The starting design was a 64-residue helical minibinder set against an RNA 2',3'-cyclic phosphodiesterase from Kiloniella. The structures and outcomes that follow are a model's predictions, plausible but never verified by experiment.

Target sequence: MRLFSAIALPEEARLRLLGLCHGLPGQRWVAPENFHITLRFFGDLDGAQARDLDDAFSRLHFNPFPVRLSGIGFFGKESGPRMLWAGVEKTPEITDLRRKVEYAAQSTGIKLEREKFTPHVTLCRFKNNPGPAFGAYLRENNLFSHPEFMVESFGLYSSKLTPSGACYFLEADYPEPFYSWTETLDI

Starting design: MTREANPAEWEALKERVERRLREHGASDPEAREIAEDFMDAFDAEPGYNADSLMENVEEYLEEQ

Predicted structure:
């Protein structure tokens, strides 16, 4: 089971990000329901490891904090980028939550390699070089921003590859909601 | 592993996916198309390896 922890986005933020998903012909944009801010990727874990993560995250505490989407960026070279993203302002609060998530995961025996934290929302993973349109896209959208929204929870997600792309499944939210969504029908 | 960093290993993995699709009954053009789509998703998503990709290919075939 491929597992990661992430912050989901409110509907208004998803709609604003969707407004960025044009102007690069021939590219496959991330679906709005898949927009998220990755906290940490854990890799392929078995059912016992997934249960240990769930148990560890159920004990994790953090205070709600504001997050702001700001700017456009990319990973890779401008002449041949690999990924386009919307920026997330890096604050002590989101950095602290990521650190808590990492420590909780490590307490279960999961080994995590050191990674630089650049909080972002992936908009497009380039299949082909976007060519000259990419420079124009960056100039048009570099002032992107969205008002702050509060982060009150984070999720544990599983992912599965299909020919249509990745599918993400919310396995649990933290802190756990008053009503357990896992007790509803398995449909 | 990525297409850019490991092109020979990437192509070999794509051929494994194609072969498995053909063994299940896909035509050559169908297997090639579906395998390319799997490899595109594999390149786009962090934390997958050859074994986990093939596991997802088997799950896909079980649902067909």
């Amino acid at each position: 089971m491929r597992l990661f922890s992430a912050i989901a986005l409110p509907e208004e933020a998803r709609l604003r990000l969707l407004g960025l998903c044009h102007g690069l012909p021939g590219q496959r944009w991330v679906a709005p329901e898949n927009f998220h801010i990755t906290l940490r990727f854990f890799g392929d874990l078995d059912g016992a490891q997934a249960r240990d993560l769930d148990d560890a995250f159920s004990r994790l505490h953090f205070n709600p904090f504001p997050v702001r989407l700001s700017g456009i960026g990319f990973f890779g070279k401008e002449s041949g980028p690999r990924m386009l993203w919307a920026g997330v302002e890096k604050t002590p609060e989101i950095t602290d939550l990521r650190r808590k998530v990492e420590y909780a995961a490590q307490s279960t025996g999961i080994k995590l390699e050191r990674e630089k934290f650049t909080p972002h929302v992936t908009l497009c993973r380039f299949k082909n070089n976007p060519g000259p349109a990419f420079g124009a896209y960056l100039r048009e959208n570099n002032l992107f921003s969205h008002p702050e929204f509060m982060v009150e929870s984070f999720g544990l997600y599983s992912s599965k590859l299909t020919p249509s792309g990745a599918c993400y499944f919310l396995e649990a939210d933290y802190p756990e909601p008053f009503y357990s969504w896992t007790e509803t029908l398995d449909i | 592993m990525t297409r850019e960093a490991n092109p020979a290993e990437w192509e070999a993995l794509k051929e494994r996916v194609e072969r498995r699709l053909r063994e299940h009954g896909a035509s050559d053009p169908e297997a090639r198309e579906i395998a390319e789509d799997f490899m595109d998703a594999f390149d786009a998503e962090p934390g997958y390896n050859a074994d986990s990709l093939m596991e997802n290919v088997e799950e896909y075939l079980e649902e067909q």

The binder's second and third helices lay against the target stretch from Lys160 to Gly165, while the loop between them reached the target's Arg2, Arg125 and Tyr168. Each mutant was compared with the template, meaning the best design so far. Swapped residues always belong to the binder, and the partners named for them belong to the target.

## Position 47

Glycine 47, a loop residue whose backbone hydrogen-bonded to Arg2, was changed to tyrosine. The short version: likely no change in binding. Tyr47 kept the bond and leaned on the target's Phe41, but the added contact brought no evident gain, and glycine stayed.

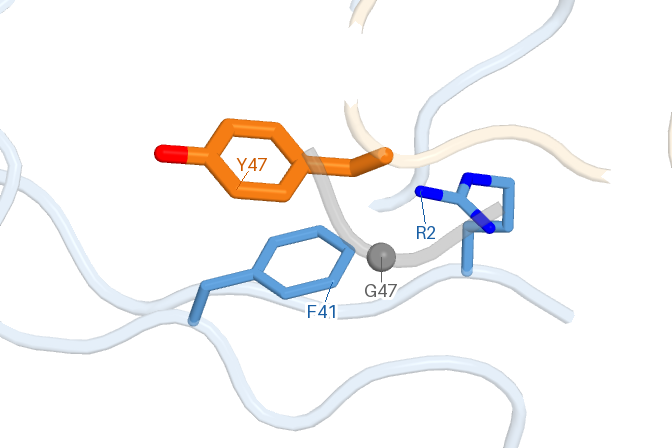
Glycine 47 to tyrosine near the target's Arg2 and Phe41, with the old side chain gray, the new one orange and target residues blue. The close-ups each come from a single predicted structure, whose polar contacts are dashed; the text goes by what most predictions agree on, which may be fewer bonds.

## Position 45

Glutamate 45 was changed to methionine. This loop residue had formed a salt bridge with Arg125, hydrogen-bonded to Tyr168 and rested against Leu161 and Ala166. Benchmarked against the template, the mutant ranked far lower for predicted binding. It could not be placed reliably on the target. Methionine offers a nonpolar chain but no carboxylate, so losing the polar links was the probable cause.

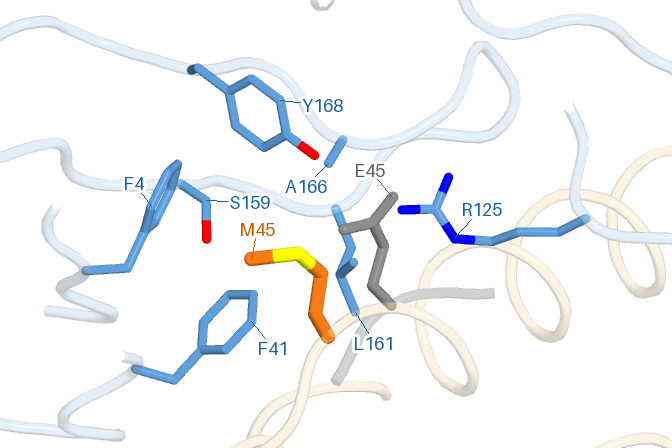
Glutamate 45 to methionine among the target's Arg125, Leu161, Ala166 and Tyr168.

## Position 41

Alanine 41, in the second helix, lay against Gly165 and was changed to lysine. The swap was evaluated for its effect on binding, and the computed call was strongly unfavorable. No dependable pose emerged. A methyl group facing a glycine allows a very close approach, which a long, charged side chain probably prevented.

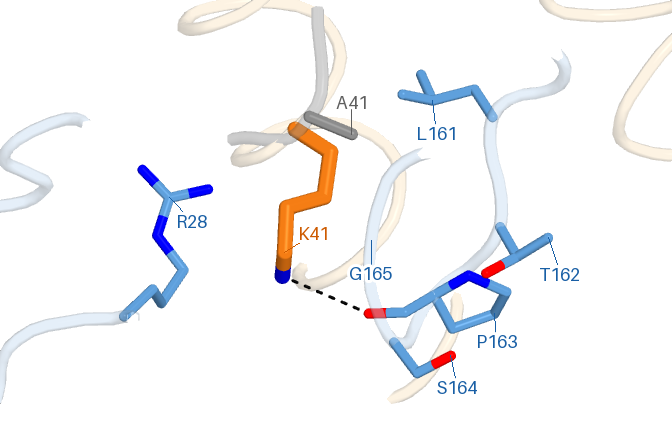
Alanine 41 to lysine beside the target's Leu161 to Gly165 and Arg28.

## Positions 48 and 60

Tyrosine 48 to histidine was paired with tyrosine 60 to tryptophan. In the loop, Tyr48 had touched Arg2 and Leu161 and hydrogen-bonded to Ser159 and the backbone of Ser159 and Lys160; in the third helix, Tyr60 had covered Pro163. In short, binding was likely better, and this mutant became the template.

His48 gave up the backbone bonds but stayed against Arg2 and Leu161, and both touched and hydrogen-bonded to Ser159. Trp60 still covered Pro163, and the binder's Phe38 and Leu53 now reached Leu161. Closer packing around that leucine may explain the gain, though neither swap could be credited separately.

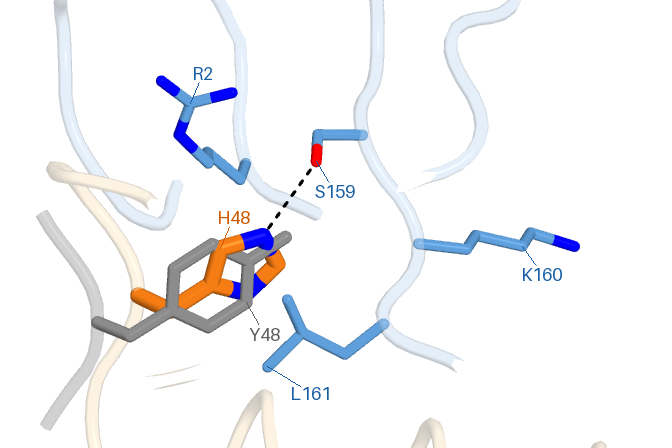
Tyrosine 48 to histidine with the target's Arg2, Ser159, Lys160 and Leu161.

## Position 59

Glutamate 59, the third-helix partner in a salt bridge with Lys160, was changed to serine. Set against the template, the mutant ranked about equally for predicted binding. Ser59 hardly reached the lysine, suggesting that the bridge was worth little, as is common where water competes for the charges. The swap was not kept.

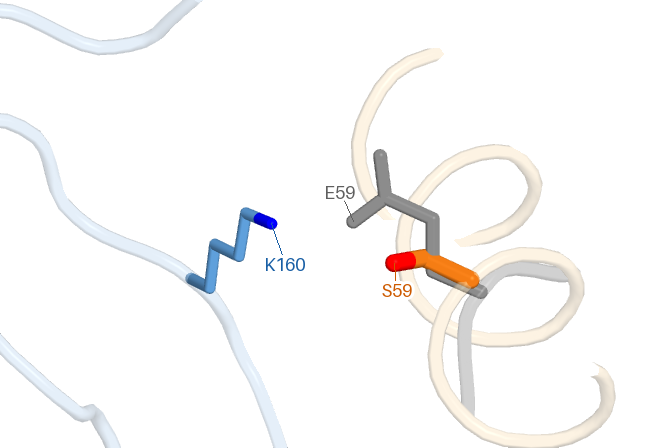
Glutamate 59 to serine opposite the target's Lys160.

## Position 4

Glutamate 4 was changed to aspartate. This loop residue had paired with Arg82 in the starting design but had no lasting partner in the template. The computed call on binding was neutral. Asp4 found no lasting partner either. Elsewhere, the binder's Asp37 paired with Arg28, and its Ser52 and Glu55 met Arg2, without evident benefit. Glutamate stayed.

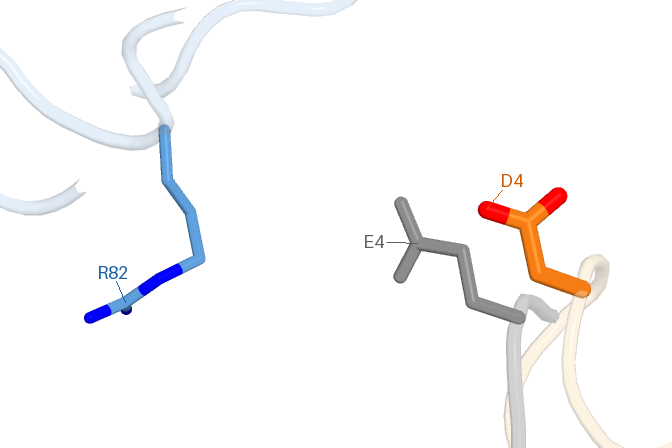
Glutamate 4 to aspartate, shown with the target's Arg82.

## Positions 40 and 56

Aspartate 40 to glutamate was combined with asparagine 56 to phenylalanine. Asp40, in the second helix, had formed a salt bridge with Lys127; Asn56, in the third, had nestled against Lys160 and Leu161 and hydrogen-bonded to the latter's backbone. The short version: likely much worse binding. The complex could not be modelled with confidence. Phenylalanine is bulky and cannot make that hydrogen bond, so it was the likelier culprit, but the swaps were not separated.

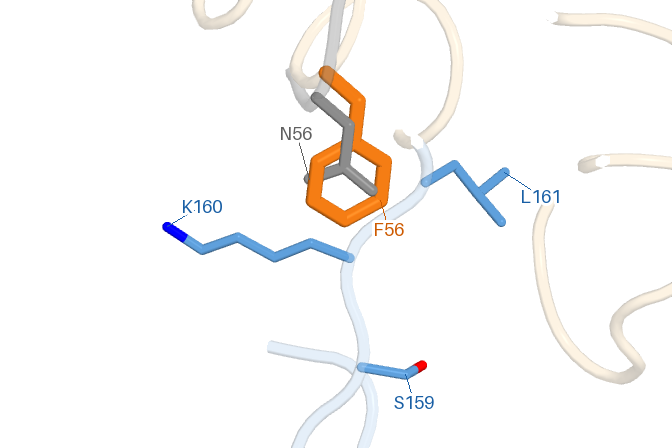
Asparagine 56 to phenylalanine beside the target's Ser159, Lys160 and Leu161.

## Positions 38 and 45

Phenylalanine 38 to tryptophan accompanied glutamate 45 to methionine. From the second helix, Phe38 had spanned Leu161, Thr162 and Pro163, while Glu45 had held its links to Arg125 and Tyr168. Benchmarked against the template, the mutant ranked far lower for expected binding, with no trustworthy pose. Met45 alone had done as much to the starting design, so this revealed little about Trp38.

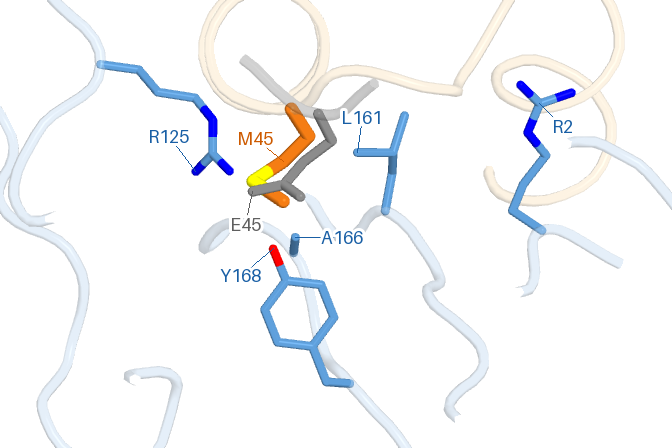
Glutamate 45 to methionine with the target's Arg2, Arg125, Leu161, Ala166 and Tyr168.

## Position 56

Asparagine 56, hydrogen-bonded to the backbone of Leu161, was changed to glutamine. Evaluated for predicted binding, the swap was judged unfavorable. Gln56 preserved the bond and the packing against Lys160 and Leu161, but the binder's Phe38 and Leu53 lost touch with Leu161. The extra methylene may have propped the surfaces apart.

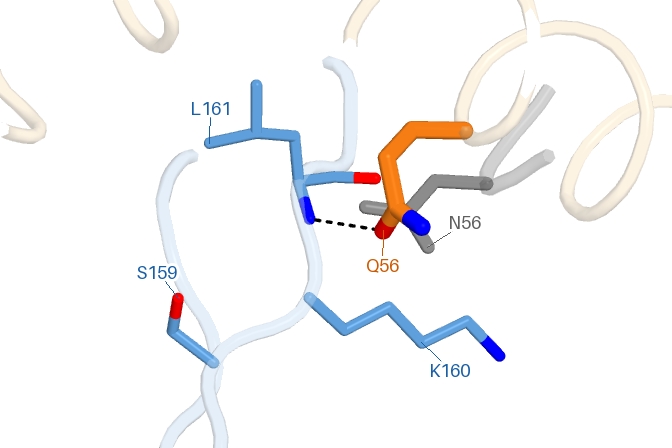
Asparagine 56 to glutamine against the target's Ser159, Lys160 and Leu161.

## Position 37

Aspartate 37, which rested on Pro163 from the second helix, was changed to threonine. Put briefly, binding was likely worse. Thr37 still touched Pro163, so the contacts did not explain the drop. Losing a negative charge near the target's Arg28 may have mattered, as may threonine's poor fit in helices.

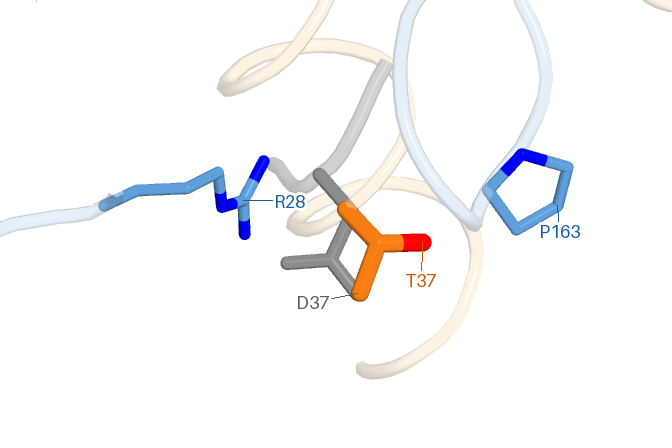
Aspartate 37 to threonine near the target's Arg28 and Pro163.

## Positions 42 and 56

Phenylalanine 42 to tryptophan was joined with asparagine 56 to glutamine. Both old residues had touched Leu161, Phe42 from the second helix and Asn56 through packing and its hydrogen bond. Compared with the template, the mutant ranked far lower for predicted binding. The new residues kept those contacts, but the binder's Phe38 and Leu53 again lost Leu161. The drop exceeded that with Gln56 alone, suggesting that the large indole added crowding.

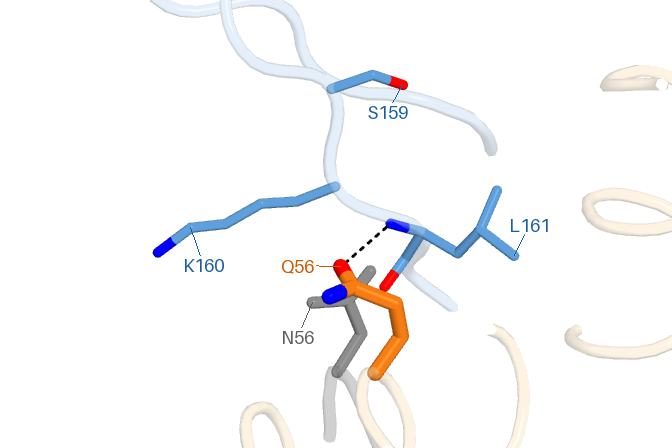
Asparagine 56 to glutamine, one swap of the pair, with the target's Ser159, Lys160 and Leu161.

## Position 37 again

Aspartate 37, on Pro163, was this time changed to glutamate. The computed verdict on binding was neutral. Glu37 held the proline contact and formed a salt bridge with Arg28. Taken with the threonine mutant, this suggested that either acid would serve. Aspartate was retained.

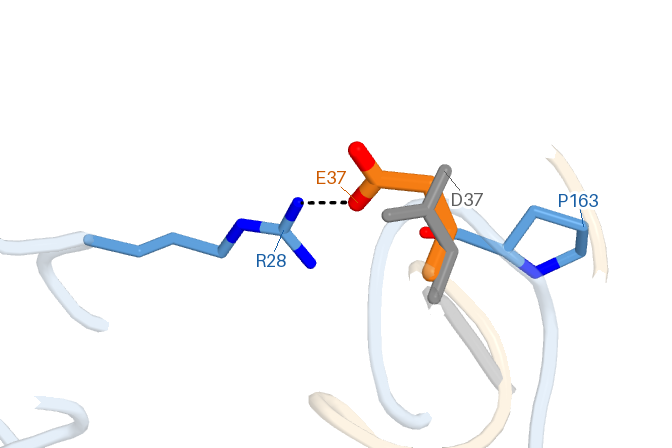
Aspartate 37 to glutamate with the target's Arg28 and Pro163.

## Positions 38 and 41

Phenylalanine 38 to histidine came with alanine 41 to glutamine. Together, the old residues had covered Leu161, Thr162, Pro163 and Gly165. The short version: likely far worse binding. No reliable pose was found. A more polar ring on a largely nonpolar patch and a longer side chain in a tight space could each have contributed.

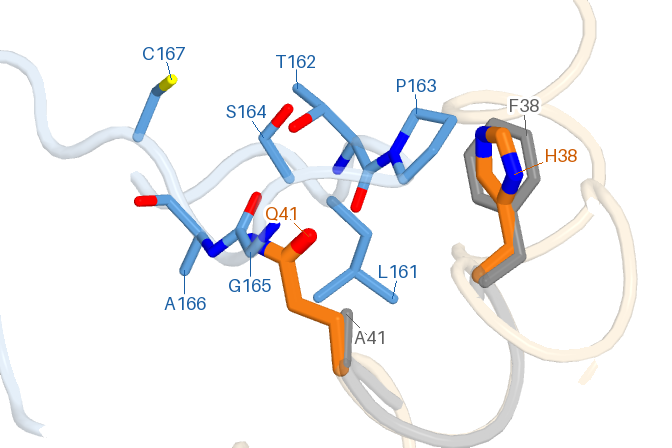
Phenylalanine 38 to histidine and alanine 41 to glutamine, laid onto the template's pose beside the target's Leu161 to Cys167.

## Position 42

Phenylalanine 42, in contact with Leu161, was changed to tyrosine. Benchmarked against the template, the mutant ranked about equally for modelled binding. Tyr42 touched the same leucine, its hydroxyl apparently tolerated but without a target partner. The template was unchanged.

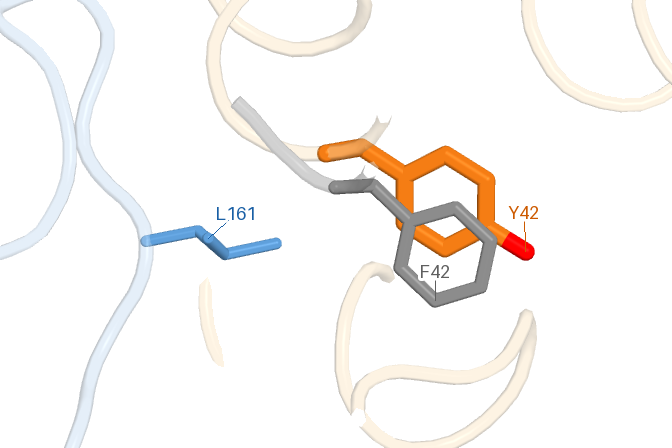
Phenylalanine 42 to tyrosine beside the target's Leu161.

## Position 41 again

Alanine 41, facing Gly165, was changed to glutamine on its own. When binding was evaluated, the computed call was unfavorable. Gln41 still met Gly165, but the binder's Glu45 no longer packed against Tyr168, nor its Leu53 against Leu161. As with lysine, added length probably disturbed a close fit. The milder penalty here implied that His38 had also harmed the double mutant.

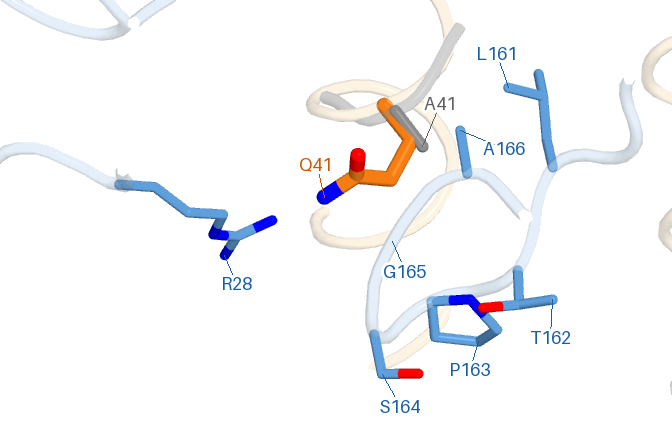
Alanine 41 to glutamine near the target's Leu161 to Ala166 and Arg28.

## Position 59 again

Glutamate 59, paired with Lys160, was changed to lysine. In brief, binding was likely worse. Lys59 made no lasting target contact, and the binder's Phe38 slipped off Leu161. Since serine had been tolerated, repulsion from Lys160 was a better explanation than the missing salt bridge.

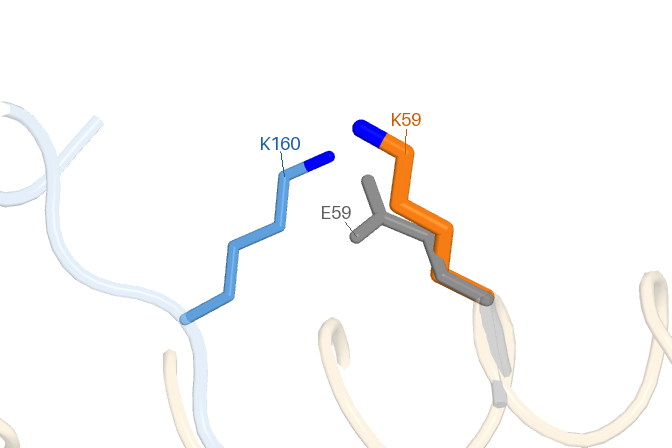
Glutamate 59 to lysine opposite the target's Lys160.

## Position 42 again

Phenylalanine 42, against Leu161, was changed to leucine. Set beside the template, the mutant ranked higher for predicted binding and replaced it. Leu42 had the same partner, so the contacts alone gave no reason. With tyrosine neutral and tryptophan apparently harmful, a smaller aliphatic group may simply have fitted better.

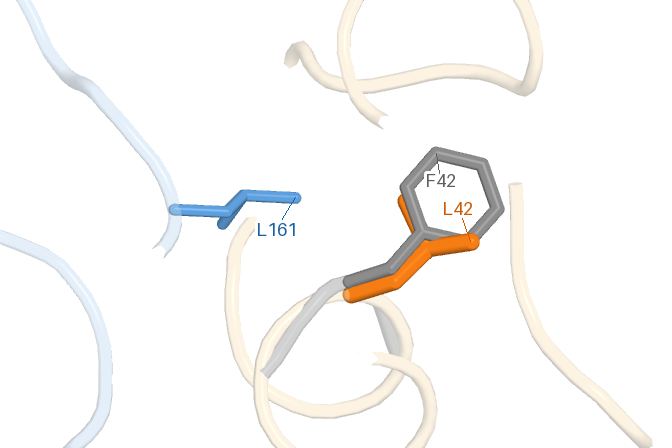
Phenylalanine 42 to leucine against the target's Leu161.

## Position 44

Alanine 44, a loop residue that touched Arg125 and hydrogen-bonded to it through the backbone, was changed to glycine. The computed call on binding was favorable, and the swap was kept. Gly44 retained the bond but lost the packing, so no new contact at this position accounted for the gain. Glycine permits backbone angles that alanine disfavors, which may have relaxed the loop next to the binder's Glu45.

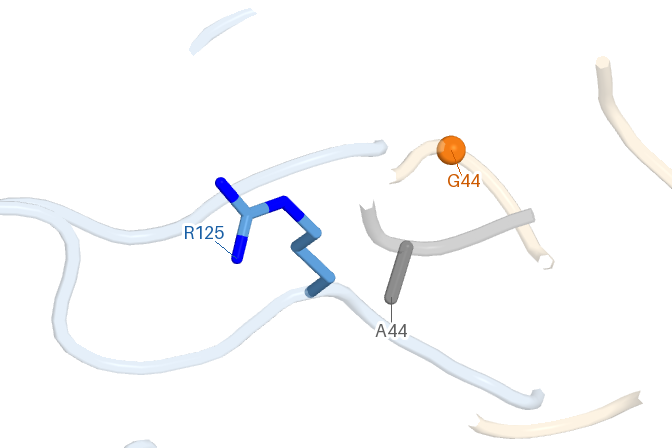
Alanine 44 to glycine beside the target's Arg125.

## The resulting design

The best design carried phenylalanine 42 to leucine, alanine 44 to glycine, tyrosine 48 to histidine and tyrosine 60 to tryptophan. Its interface was modelled with confidence, and its predicted binding far exceeded that of the starting design.

Final design: MTREANPAEWEALKERVERRLREHGASDPEAREIAEDFMDALDGEPGHNADSLMENVEEWLEEQ

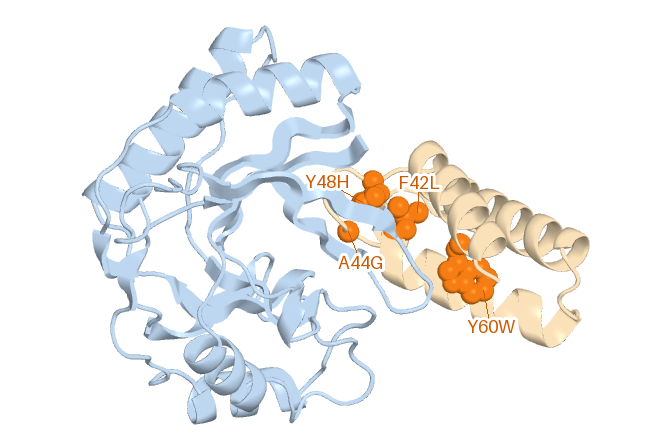
The whole final complex, with the target pale blue, the binder pale orange and the side chains that differ from the start as orange spheres.

The predictions favored a close, nonpolar fit around the target's Leu161 and Pro163. The binder's Phe38, Leu42 and Leu53 met the leucine, and its Ile34, Phe38 and Trp60 met the proline. Position 42 did best with leucine, and position 41, facing the target's Gly165, with a side chain as small as alanine. His48 and Trp60 were favored as a pair.

Among polar groups, the predictions favored the binder's Glu45 for the target's Arg125 and Tyr168, the short amide of Asn56 for the backbone of the target's Leu161, an acid at binder position 37, and glycine at 44. Extra contacts from positions 37 and 47 earned nothing evident. The changes to avoid, by the same predictions, were removing the carboxylate at 45, lengthening 41 or 56, placing a positive charge opposite the target's Lys160, and probably tryptophan at 42 or histidine at 38.